# Reworking a nanobody against a bacterial DNA ligase: a walk through the candidates

The target is an ATP-dependent DNA ligase from an Acidobacteriota bacterium, possibly just one domain of it: MTHTCFVCGWSEPRGSRPFFAALLLGIPDEQGELRYVGRVASGFTDAQLGLVWKQLQALKSRTSPLAVIPETKERAHWVKPKLAVRVQFSGWMKDGRLRRPVFEGLEIDARRERAHKERSAIAADATRRD

The binder is a nanobody, numbered here sequentially along its chain, and it starts as: EVQLLESGGGLVQPGGSLRLSCAASGRTLSLLIMGWFRQAPGKGREFVATIALILGGTYYGDSVKGRFTISRDNSKNTAYLQMNSLRAEDTAVYYCAASDHFGRYISDPNEYEYWGQGTQVTVSS

Predicted structure:
Amino acid sequence: MTHTCFVCGWSEPRGSRPFFAALLLGIPDEQGELRYVGRVASGFTDAQLGLVWKQLQALKSRTSPLAVIPETKERAHWVKPKLAVRVQFSGWMKDGRLRRPVFEGLEIDARRERAHKERSAIAADATRRD
Amino acid sequence: EVQLLESGGGLVQPGGSLRLSCAASGRTLSLLIMGWFRQAPGKGREFVATIALILGGTYYGDSVKGRFTISRDNSKNTAYLQMNSLRAEDTAVYYCAASDHFGRYISDPNEYEYWGQGTQVTVSS
């Protein structure tokens, strides 16, 4: 299963892991308030870790964007929810959290790919009509 | 770096309909939400409706639920507000708003970075 989530924060790295231990994820509820749905710690290439980390530094916030702040054992650092990510997961837990989420990529990259394909399809169709 | 241009406002009788459009230009791929606020004389900006551009969710103010519908056309970077069953109290300047982040409160105008110039909607017999 795949879902798009907003990055609401990150947790302190542990051991030798650079940058962050996990991304803290939120999804809008029916009222448009961000609900915490879990953390994603795996699925990043080394390059993706660095790129995501750079973006997180530009988005730091002193306040949480989440409607209900989760209890975490690691220190959480909050960010403005600008960064959208795709995650693969095994299903929904009873408390509404993602089961075993794995990072798949940034949503903005998928949107750029779709926009480029749409322009190419429109141009090809216009040429074909002649 | 994002510009918003509203259109479709005007004078309409009670019970009538109007369709507002908001065309976005510039760095539009970064936008996450687009929506509408309205402001009547002597009042603050009131949340009308917002659409989440990635997830597709729609959100409405209590005073317009069931009468207004927000939609969008990704190929044109345009959001639409279909306003039905209009009432005198819907008279206001309607502002398109957008943001490159999803805010804590979707109904809070401070969560929106980009604003249009506004379009007047007048509901009068």

Everything that follows, structures and outcomes alike, is computed by a structure prediction model, and none of it has been checked by experiment.

1. The first candidate carries one change in CDR1, p.Leu29Thr. It is predicted to diminish binding, so the starting design remains the incumbent. In that design, Leu29 lies against the target's Arg112, and its backbone hydrogen-bonds to the target's Arg111. Thr29 keeps no steady contact with the target, and Ile54 in CDR2 also loses its contact with the target's Thr4. A likely reason is that threonine, smaller and more polar, offers less greasy surface to rest on the arginine.

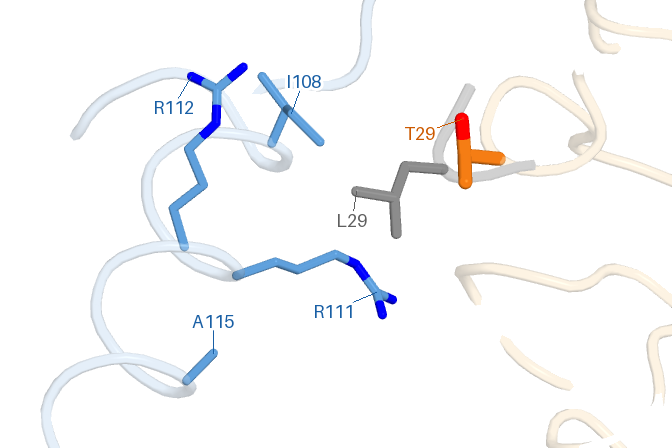
The p.Leu29Thr change near the target's Ile108, Arg111 and Arg112, with the old side chain in gray, the new one in orange and the target's residues in blue. Dashes in these pictures mark polar contacts in a single prediction; the description keeps to bonds found in a majority of the models.

2. Next come two neighbouring changes in CDR3, p.His101Asn and p.Phe102Pro. Predicted affinity falls sharply, and the incumbent stays. His101 had been resting on the target's Lys80 and Lys82. Phe102 had been filling a patch made by the target's Phe6, Pro28 and Leu34, while its backbone paired with that of the target's Pro81. With both changes in, the model cannot place either residue with confidence. Proline has no backbone NH to give and lacks the aromatic ring, which may be part of the trouble, but the pair doesn't tell us which change costs more.

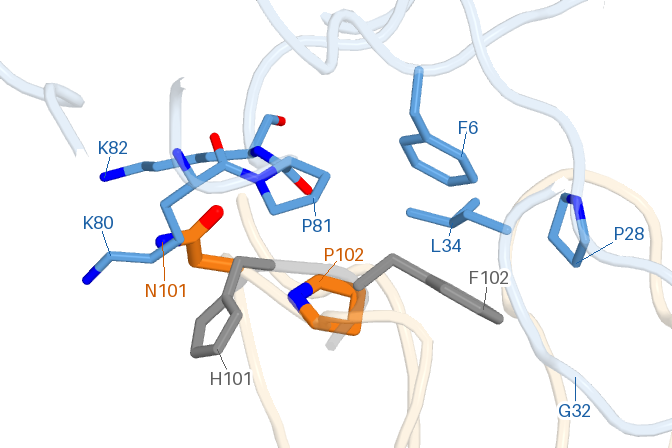
p.His101Asn and p.Phe102Pro, laid onto the earlier design's pose, beside the target's Phe6, Pro28, Leu34, Lys80, Pro81 and Lys82.

3. This candidate joins p.Ile54Glu in CDR2 to p.Asp100Gln in CDR3. It is expected to be a much weaker binder, and the incumbent holds. Ile54 had touched the target's Thr4, Glu107 and Arg111, while Asp100 had formed a salt bridge with the target's Lys82. Neither replacement settles into a reliable position. One plausible reading is charge: glutamate arrives close to the target's Glu107, just as glutamine gives up the negative charge facing Lys82. The two effects can't be separated here.

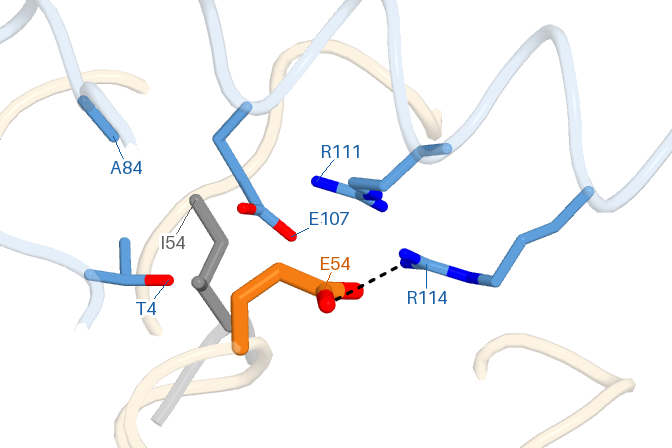
The p.Ile54Glu change, drawn with the target's Thr4, Glu107 and Arg111.

4. Now p.Leu32Glu in CDR1 is paired with p.Arg104Leu in CDR3. The combination is expected to hurt badly, and we go back to the incumbent. Leu32 had been sitting on the target's Phe6 and Lys82. Arg104 had done several jobs: a salt bridge to the target's Glu33, contact with Pro65, and a side-chain hydrogen bond to the backbone of Ala67. The model gives no trustworthy placement for either new residue. Leucine cannot replace arginine's charge, which probably matters beside Glu33, though the share owed to Leu32Glu stays unknown.

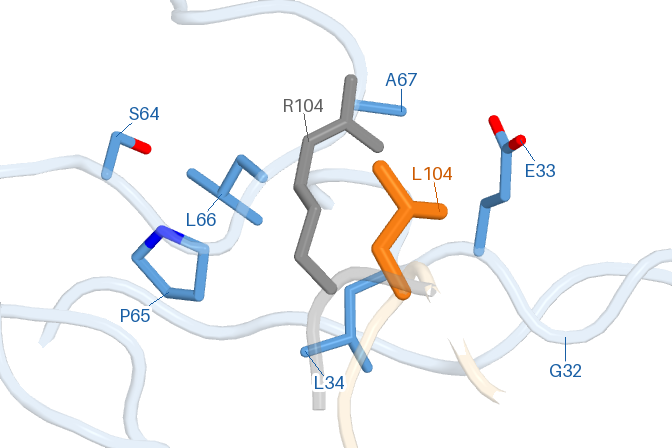
The p.Arg104Leu change, laid onto the earlier design's pose, with the target's Glu33, Pro65 and Ala67 nearby.

5. We return to position 29 in CDR1 with a single change, p.Leu29Phe. Predicted affinity is essentially unchanged, so the incumbent is kept. Phe29 still covers the target's Arg112, still hydrogen-bonds to Arg111 through its backbone, and adds contact with Ile108. Ile54, however, again loses the target's Thr4. Phenylalanine is large and nonpolar like leucine, which probably explains why it can stand in for it, with the gain and the loss perhaps cancelling.

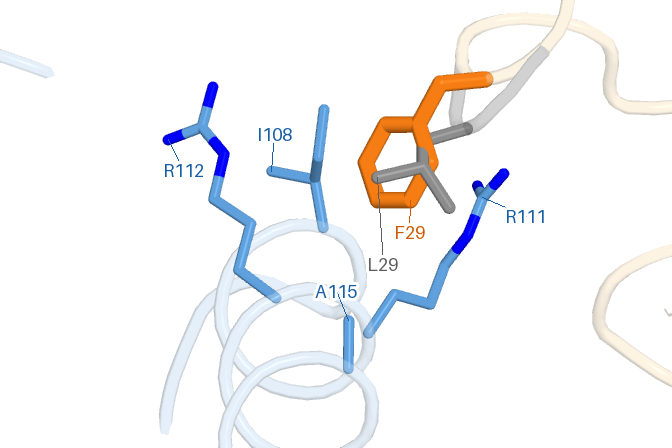
The p.Leu29Phe change beside the target's Ile108, Arg111 and Arg112.

6. Two changes in CDR2 come together here, p.Leu55Tyr and p.Gly57Ser. The candidate is predicted to boost binding and becomes the new incumbent. Leu55 had rested on the target's Thr4 and Pro28. Tyr55 keeps both, reaches Phe6 as well, and its side chain hydrogen-bonds to the backbone of Thr4. Residue 57 has no steady contact with the target before or after. The likely reason is that tyrosine combines an aromatic ring with a polar hydroxyl, but the serine was never tested alone, so its part stays open.

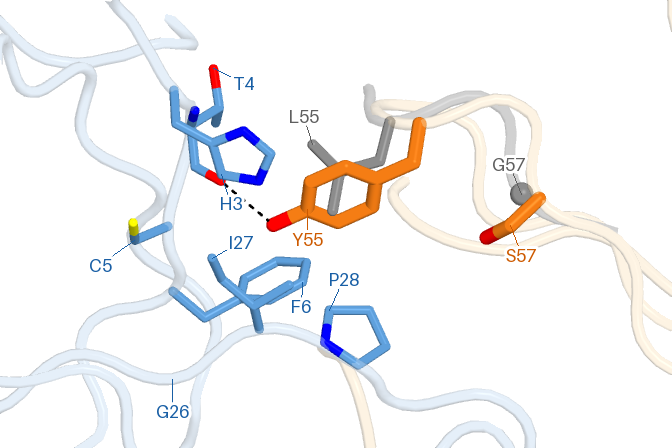
p.Leu55Tyr and p.Gly57Ser near the target's Thr4, Phe6 and Pro28.

7. Back in CDR3, this candidate tries p.His101Phe with p.Phe102Leu. It is expected to be a far weaker binder, and the incumbent stands. Phe101 rests on the target's Lys80 and Lys82 just as His101 did. Leu102 keeps Phe6, Pro28 and the backbone pairing with Pro81, but loses its contacts with Gly32 and Leu34. Leucine lacks the flat ring of phenylalanine and may fill this patch less well. Even so, the contacts that remain look too good for so large a drop, and they don't fully explain it.

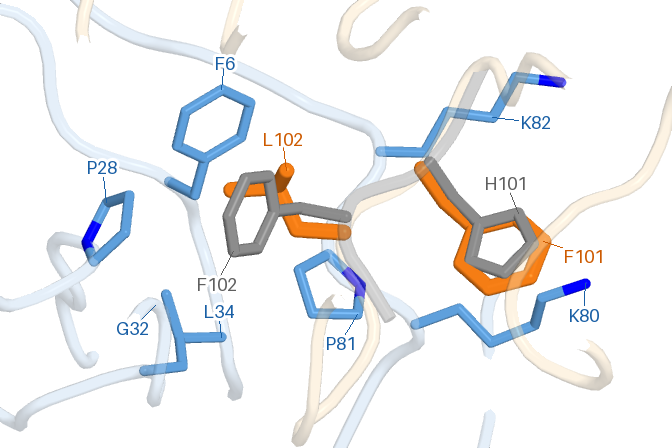
p.His101Phe and p.Phe102Leu beside the target's Phe6, Pro28, Gly32, Leu34, Lys80 and Lys82.

8. The next pair is p.Ile54Leu in CDR2 and p.Arg104Asn in CDR3. Predicted affinity is much lower, and the incumbent carries on. Leu54 gives up the target's Thr4 and picks up Arg111, keeping Phe6 and Glu107. Asn104 hydrogen-bonds to the backbone of Pro65, where Arg104 had reached that of Ser64. Leu31 also loses its backbone hydrogen bond to Arg111. Asparagine is shorter than arginine and uncharged, a probable handicap near the acidic Glu33, but the listed contacts account for only part of the fall.

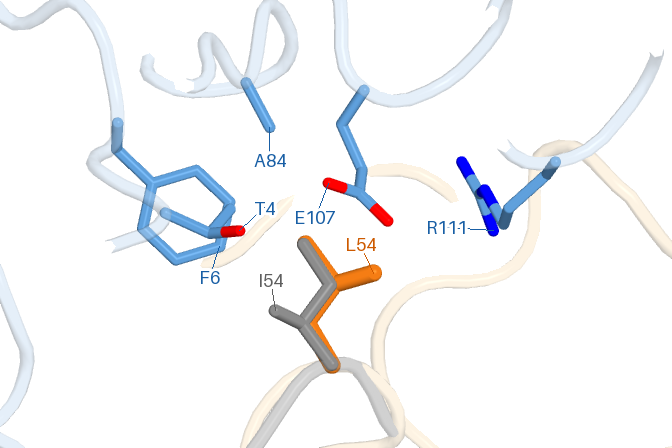
The p.Ile54Leu change, with the target's Thr4, Phe6, Glu107 and Arg111.

9. The same two CDR3 positions return as p.His101Ile and p.Phe102Tyr. This one is predicted to boost binding by a wide margin, and it takes over as the incumbent. Ile101 keeps the target's Lys80 and Lys82 and adds Pro81. Tyr102 holds everything Phe102 held, including the backbone pairing with Pro81, and its side chain gains a hydrogen bond to the backbone of Gly32. It seems likely that tyrosine helps by keeping the ring while adding a hydroxyl. How much the isoleucine contributes cannot be read from the pair.

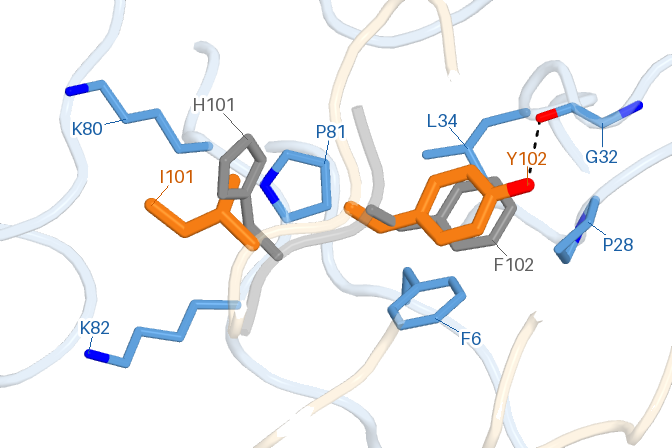
p.His101Ile and p.Phe102Tyr near the target's Phe6, Gly32, Leu34, Lys80, Pro81 and Lys82.

10. Here p.Leu32Pro in CDR1 travels with p.Ile101Thr in CDR3. The candidate is expected to be a weaker binder, so the incumbent remains. Pro32 still meets the target's Phe6 but no longer Lys82. Thr101 touches the same three residues as Ile101. Elsewhere, Asp100 loses its salt bridge with Lys82, while Ser30 gains contact with Ile108. The weakened hold on Lys82 is a reasonable suspect, proline being smaller than leucine, but the blame can't be assigned to one change.

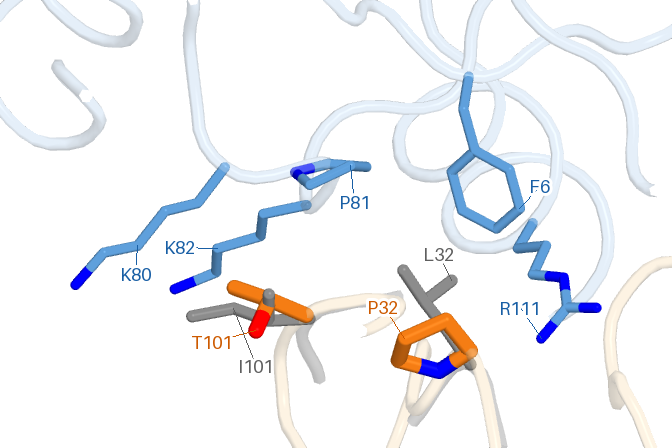
p.Leu32Pro and p.Ile101Thr beside the target's Phe6, Lys80, Pro81 and Lys82.

11. A single change in CDR2 follows, p.Tyr59Lys. It is predicted to diminish binding, and the incumbent is retained. Tyr59 lies across the target's Glu30, Gln31 and Gly32, and its side chain hydrogen-bonds to the backbone of Asp29. Lys59 does little more than graze Gln31, although Tyr55 gains contact with Ile27. Lysine's positive charge might have been expected to suit this acidic stretch, yet no salt bridge appears. The loss of the broad aromatic ring is the likelier explanation.

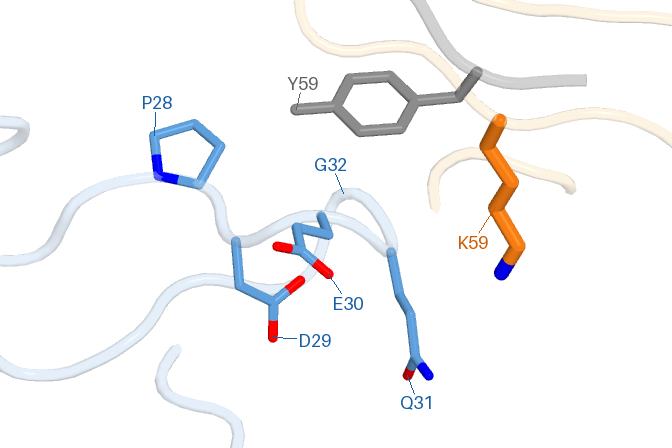
The p.Tyr59Lys change along the target's Asp29, Glu30, Gln31 and Gly32.

12. Position 102 in CDR3 is now changed by itself, p.Tyr102Val. Predicted affinity drops steeply, and the incumbent is unmoved. Tyr102 had covered the target's Phe6, Pro28, Gly32 and Leu34, with hydrogen bonds to Gly32 and Pro81. Val102 has no dependable placement in the model. Valine is nonpolar but small, without ring or hydroxyl, so grease alone is probably not enough here. With nothing else altered, this drop belongs to position 102.

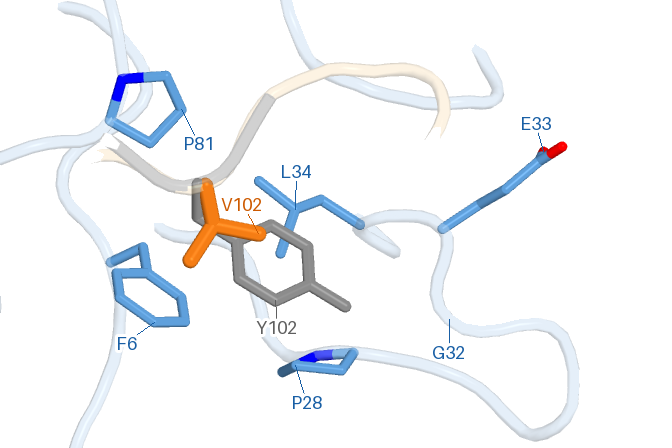
The p.Tyr102Val change, laid onto the earlier design's pose, with the target's Phe6, Pro28, Gly32, Leu34 and Pro81.

13. In CDR1 we try a small change, p.Ser30Thr. It is expected to help, and the candidate becomes the incumbent. Both Ser30 and Thr30 only brush the target's Ile108 and Arg111, so the contacts don't account for the gain. Threonine does bring one extra methyl group, but nothing in the model shows that group earning the improvement.

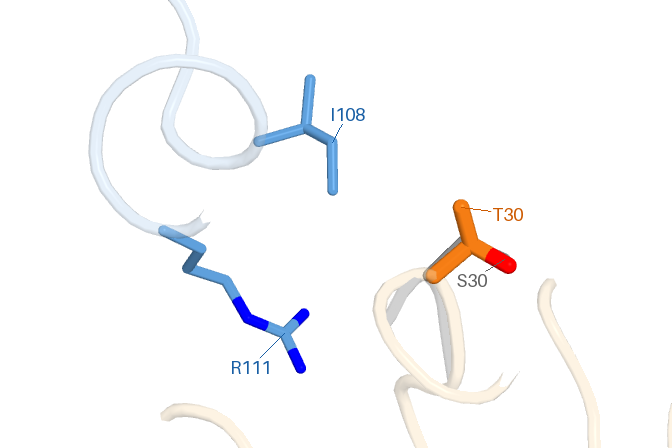
The p.Ser30Thr change beside the target's Ile108 and Arg111.

14. Next, p.Leu32Asp in CDR1 is combined with p.Tyr59Ile in CDR2. The pair is expected to hurt severely, and the incumbent keeps its place. Asp32 retains the target's Phe6 but not Lys82, and Ile59 keeps only Gly32. The damage spreads into CDR3: Arg104 loses both its salt bridge with Glu33 and its contact with Pro65, and Ile106 comes away from Gly32. Isoleucine has neither ring nor hydroxyl to replace tyrosine's reach, a probable part of the loss, with the aspartate's share unresolved.

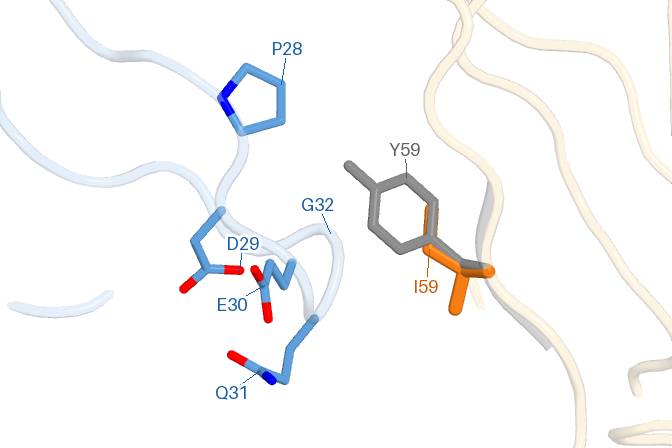
The p.Tyr59Ile change, drawn with the target's Asp29, Glu30, Gln31 and Gly32.

15. Position 59 gets one more change, this time alone: p.Tyr59Phe. Predicted binding stays about level, and the incumbent is not replaced. Phe59 still covers the target's Glu30, Gln31 and Gly32, while the side-chain hydrogen bond to the backbone of Asp29 disappears. This suggests that the ring does most of the work here and the hydroxyl adds little.

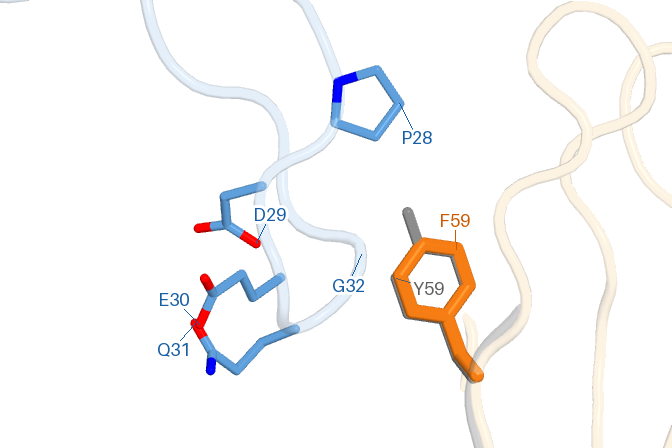
The p.Tyr59Phe change near the target's Asp29, Glu30, Gln31 and Gly32.

16. This candidate pairs p.Leu29Ile in CDR1 with p.Tyr102Asp in CDR3. It is predicted to be a far weaker binder, so the incumbent stays. Leu29 had been touching the target's Ile108, Arg111 and Arg112, and Tyr102 had been filling its patch around Phe6 and Leu34. Neither new residue is placed with any confidence. A small, charged aspartate is a poor match for that largely nonpolar patch, which probably weighs heavily, while the isoleucine can't be judged from this pair.

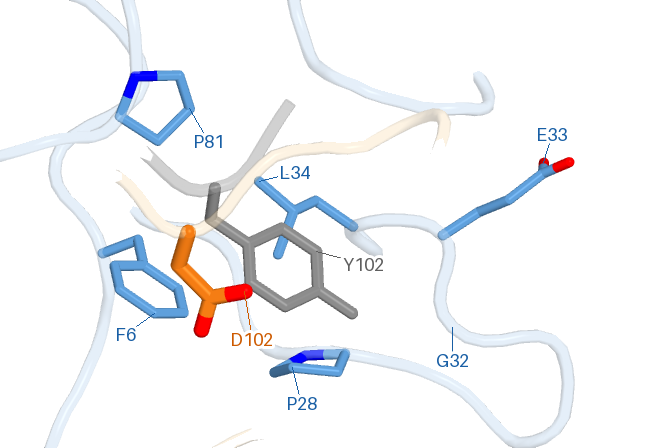
The p.Tyr102Asp change, laid onto the earlier design's pose, beside the target's Phe6, Pro28, Gly32, Leu34 and Pro81.

17. Now position 104 in CDR3 is changed alone, p.Arg104Asp. Predicted affinity collapses, and the incumbent is kept. Arg104 had formed a salt bridge with the target's Glu33 and rested on Pro65. Asp104 finds no reliable position. The reason is probably simple: the charge is reversed, so attraction to Glu33 turns into repulsion.

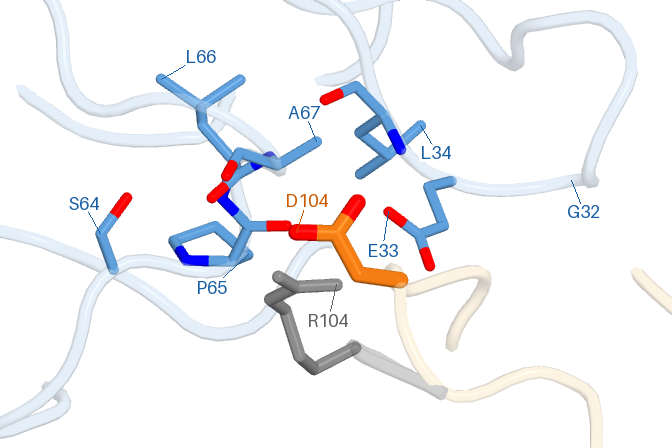
The p.Arg104Asp change, laid onto the earlier design's pose, with the target's Glu33 and Pro65.

18. The last candidate brings together p.Ile101Thr and p.Arg104Lys, both in CDR3. Predicted affinity is roughly the same, and the incumbent stays in place. Thr101 keeps the target's Lys80 and Pro81 but lets go of Lys82. Lys104 still rests on Pro65, and its side chain hydrogen-bonds to the backbone of Ser64, though the salt bridge with Glu33 is no longer seen. Lysine preserves the positive charge, which may be why the pair is tolerated.

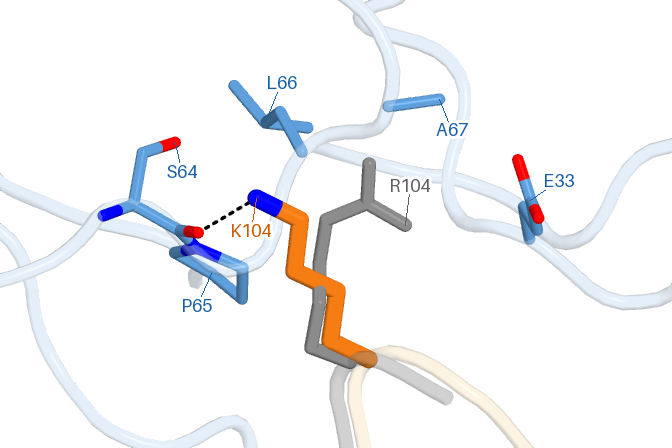
The p.Arg104Lys change near the target's Glu33, Ser64 and Pro65.

So the best design overall is the incumbent set by candidate 13. It carries p.Ser30Thr, p.Leu55Tyr, p.Gly57Ser, p.His101Ile and p.Phe102Tyr, and is predicted to bind far more strongly than the starting design: EVQLLESGGGLVQPGGSLRLSCAASGRTLTLLIMGWFRQAPGKGREFVATIALIYGSTYYGDSVKGRFTISRDNSKNTAYLQMNSLRAEDTAVYYCAASDIYGRYISDPNEYEYWGQGTQVTVSS

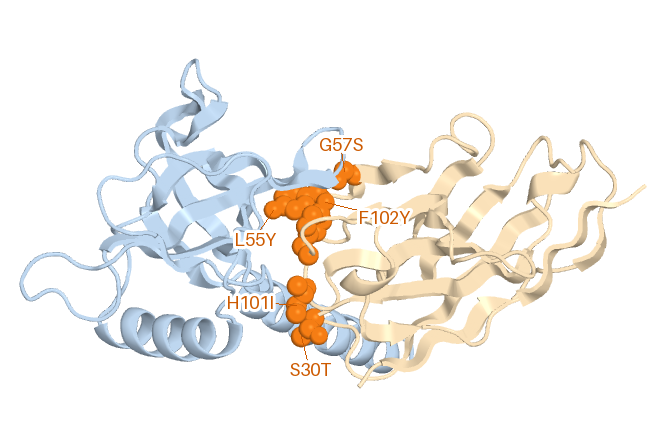
The whole final complex, with the target in pale blue, the binder in pale orange, and the side chains that differ from the start as orange spheres.

What does this target want from a binder? The predictions favor an aromatic residue with a hydroxyl at position 102, set against the target's Phe6, Pro28, Gly32 and Leu34. Valine fails there on its own, and proline, leucine and aspartate all appear in losing pairs. Position 104 wants a positive charge near Glu33: arginine serves, lysine seems tolerated, and aspartate is to be avoided. Position 59 wants an aromatic ring, tyrosine or phenylalanine, rather than lysine. Position 29 wants a bulky nonpolar side chain, leucine or phenylalanine, rather than threonine.

Other lessons are softer, because the changes came in company. Tyrosine at 55 looks favorable beside Thr4 and Phe6. Leucine at 32 looks worth keeping, since glutamate, proline and aspartate each featured in a weaker candidate. Isoleucine at 54 and aspartate at 100 are also safest left alone. Position 101, over the lysines, accepts isoleucine and perhaps threonine. Threonine at 30 is predicted to help, for reasons the contacts don't reveal.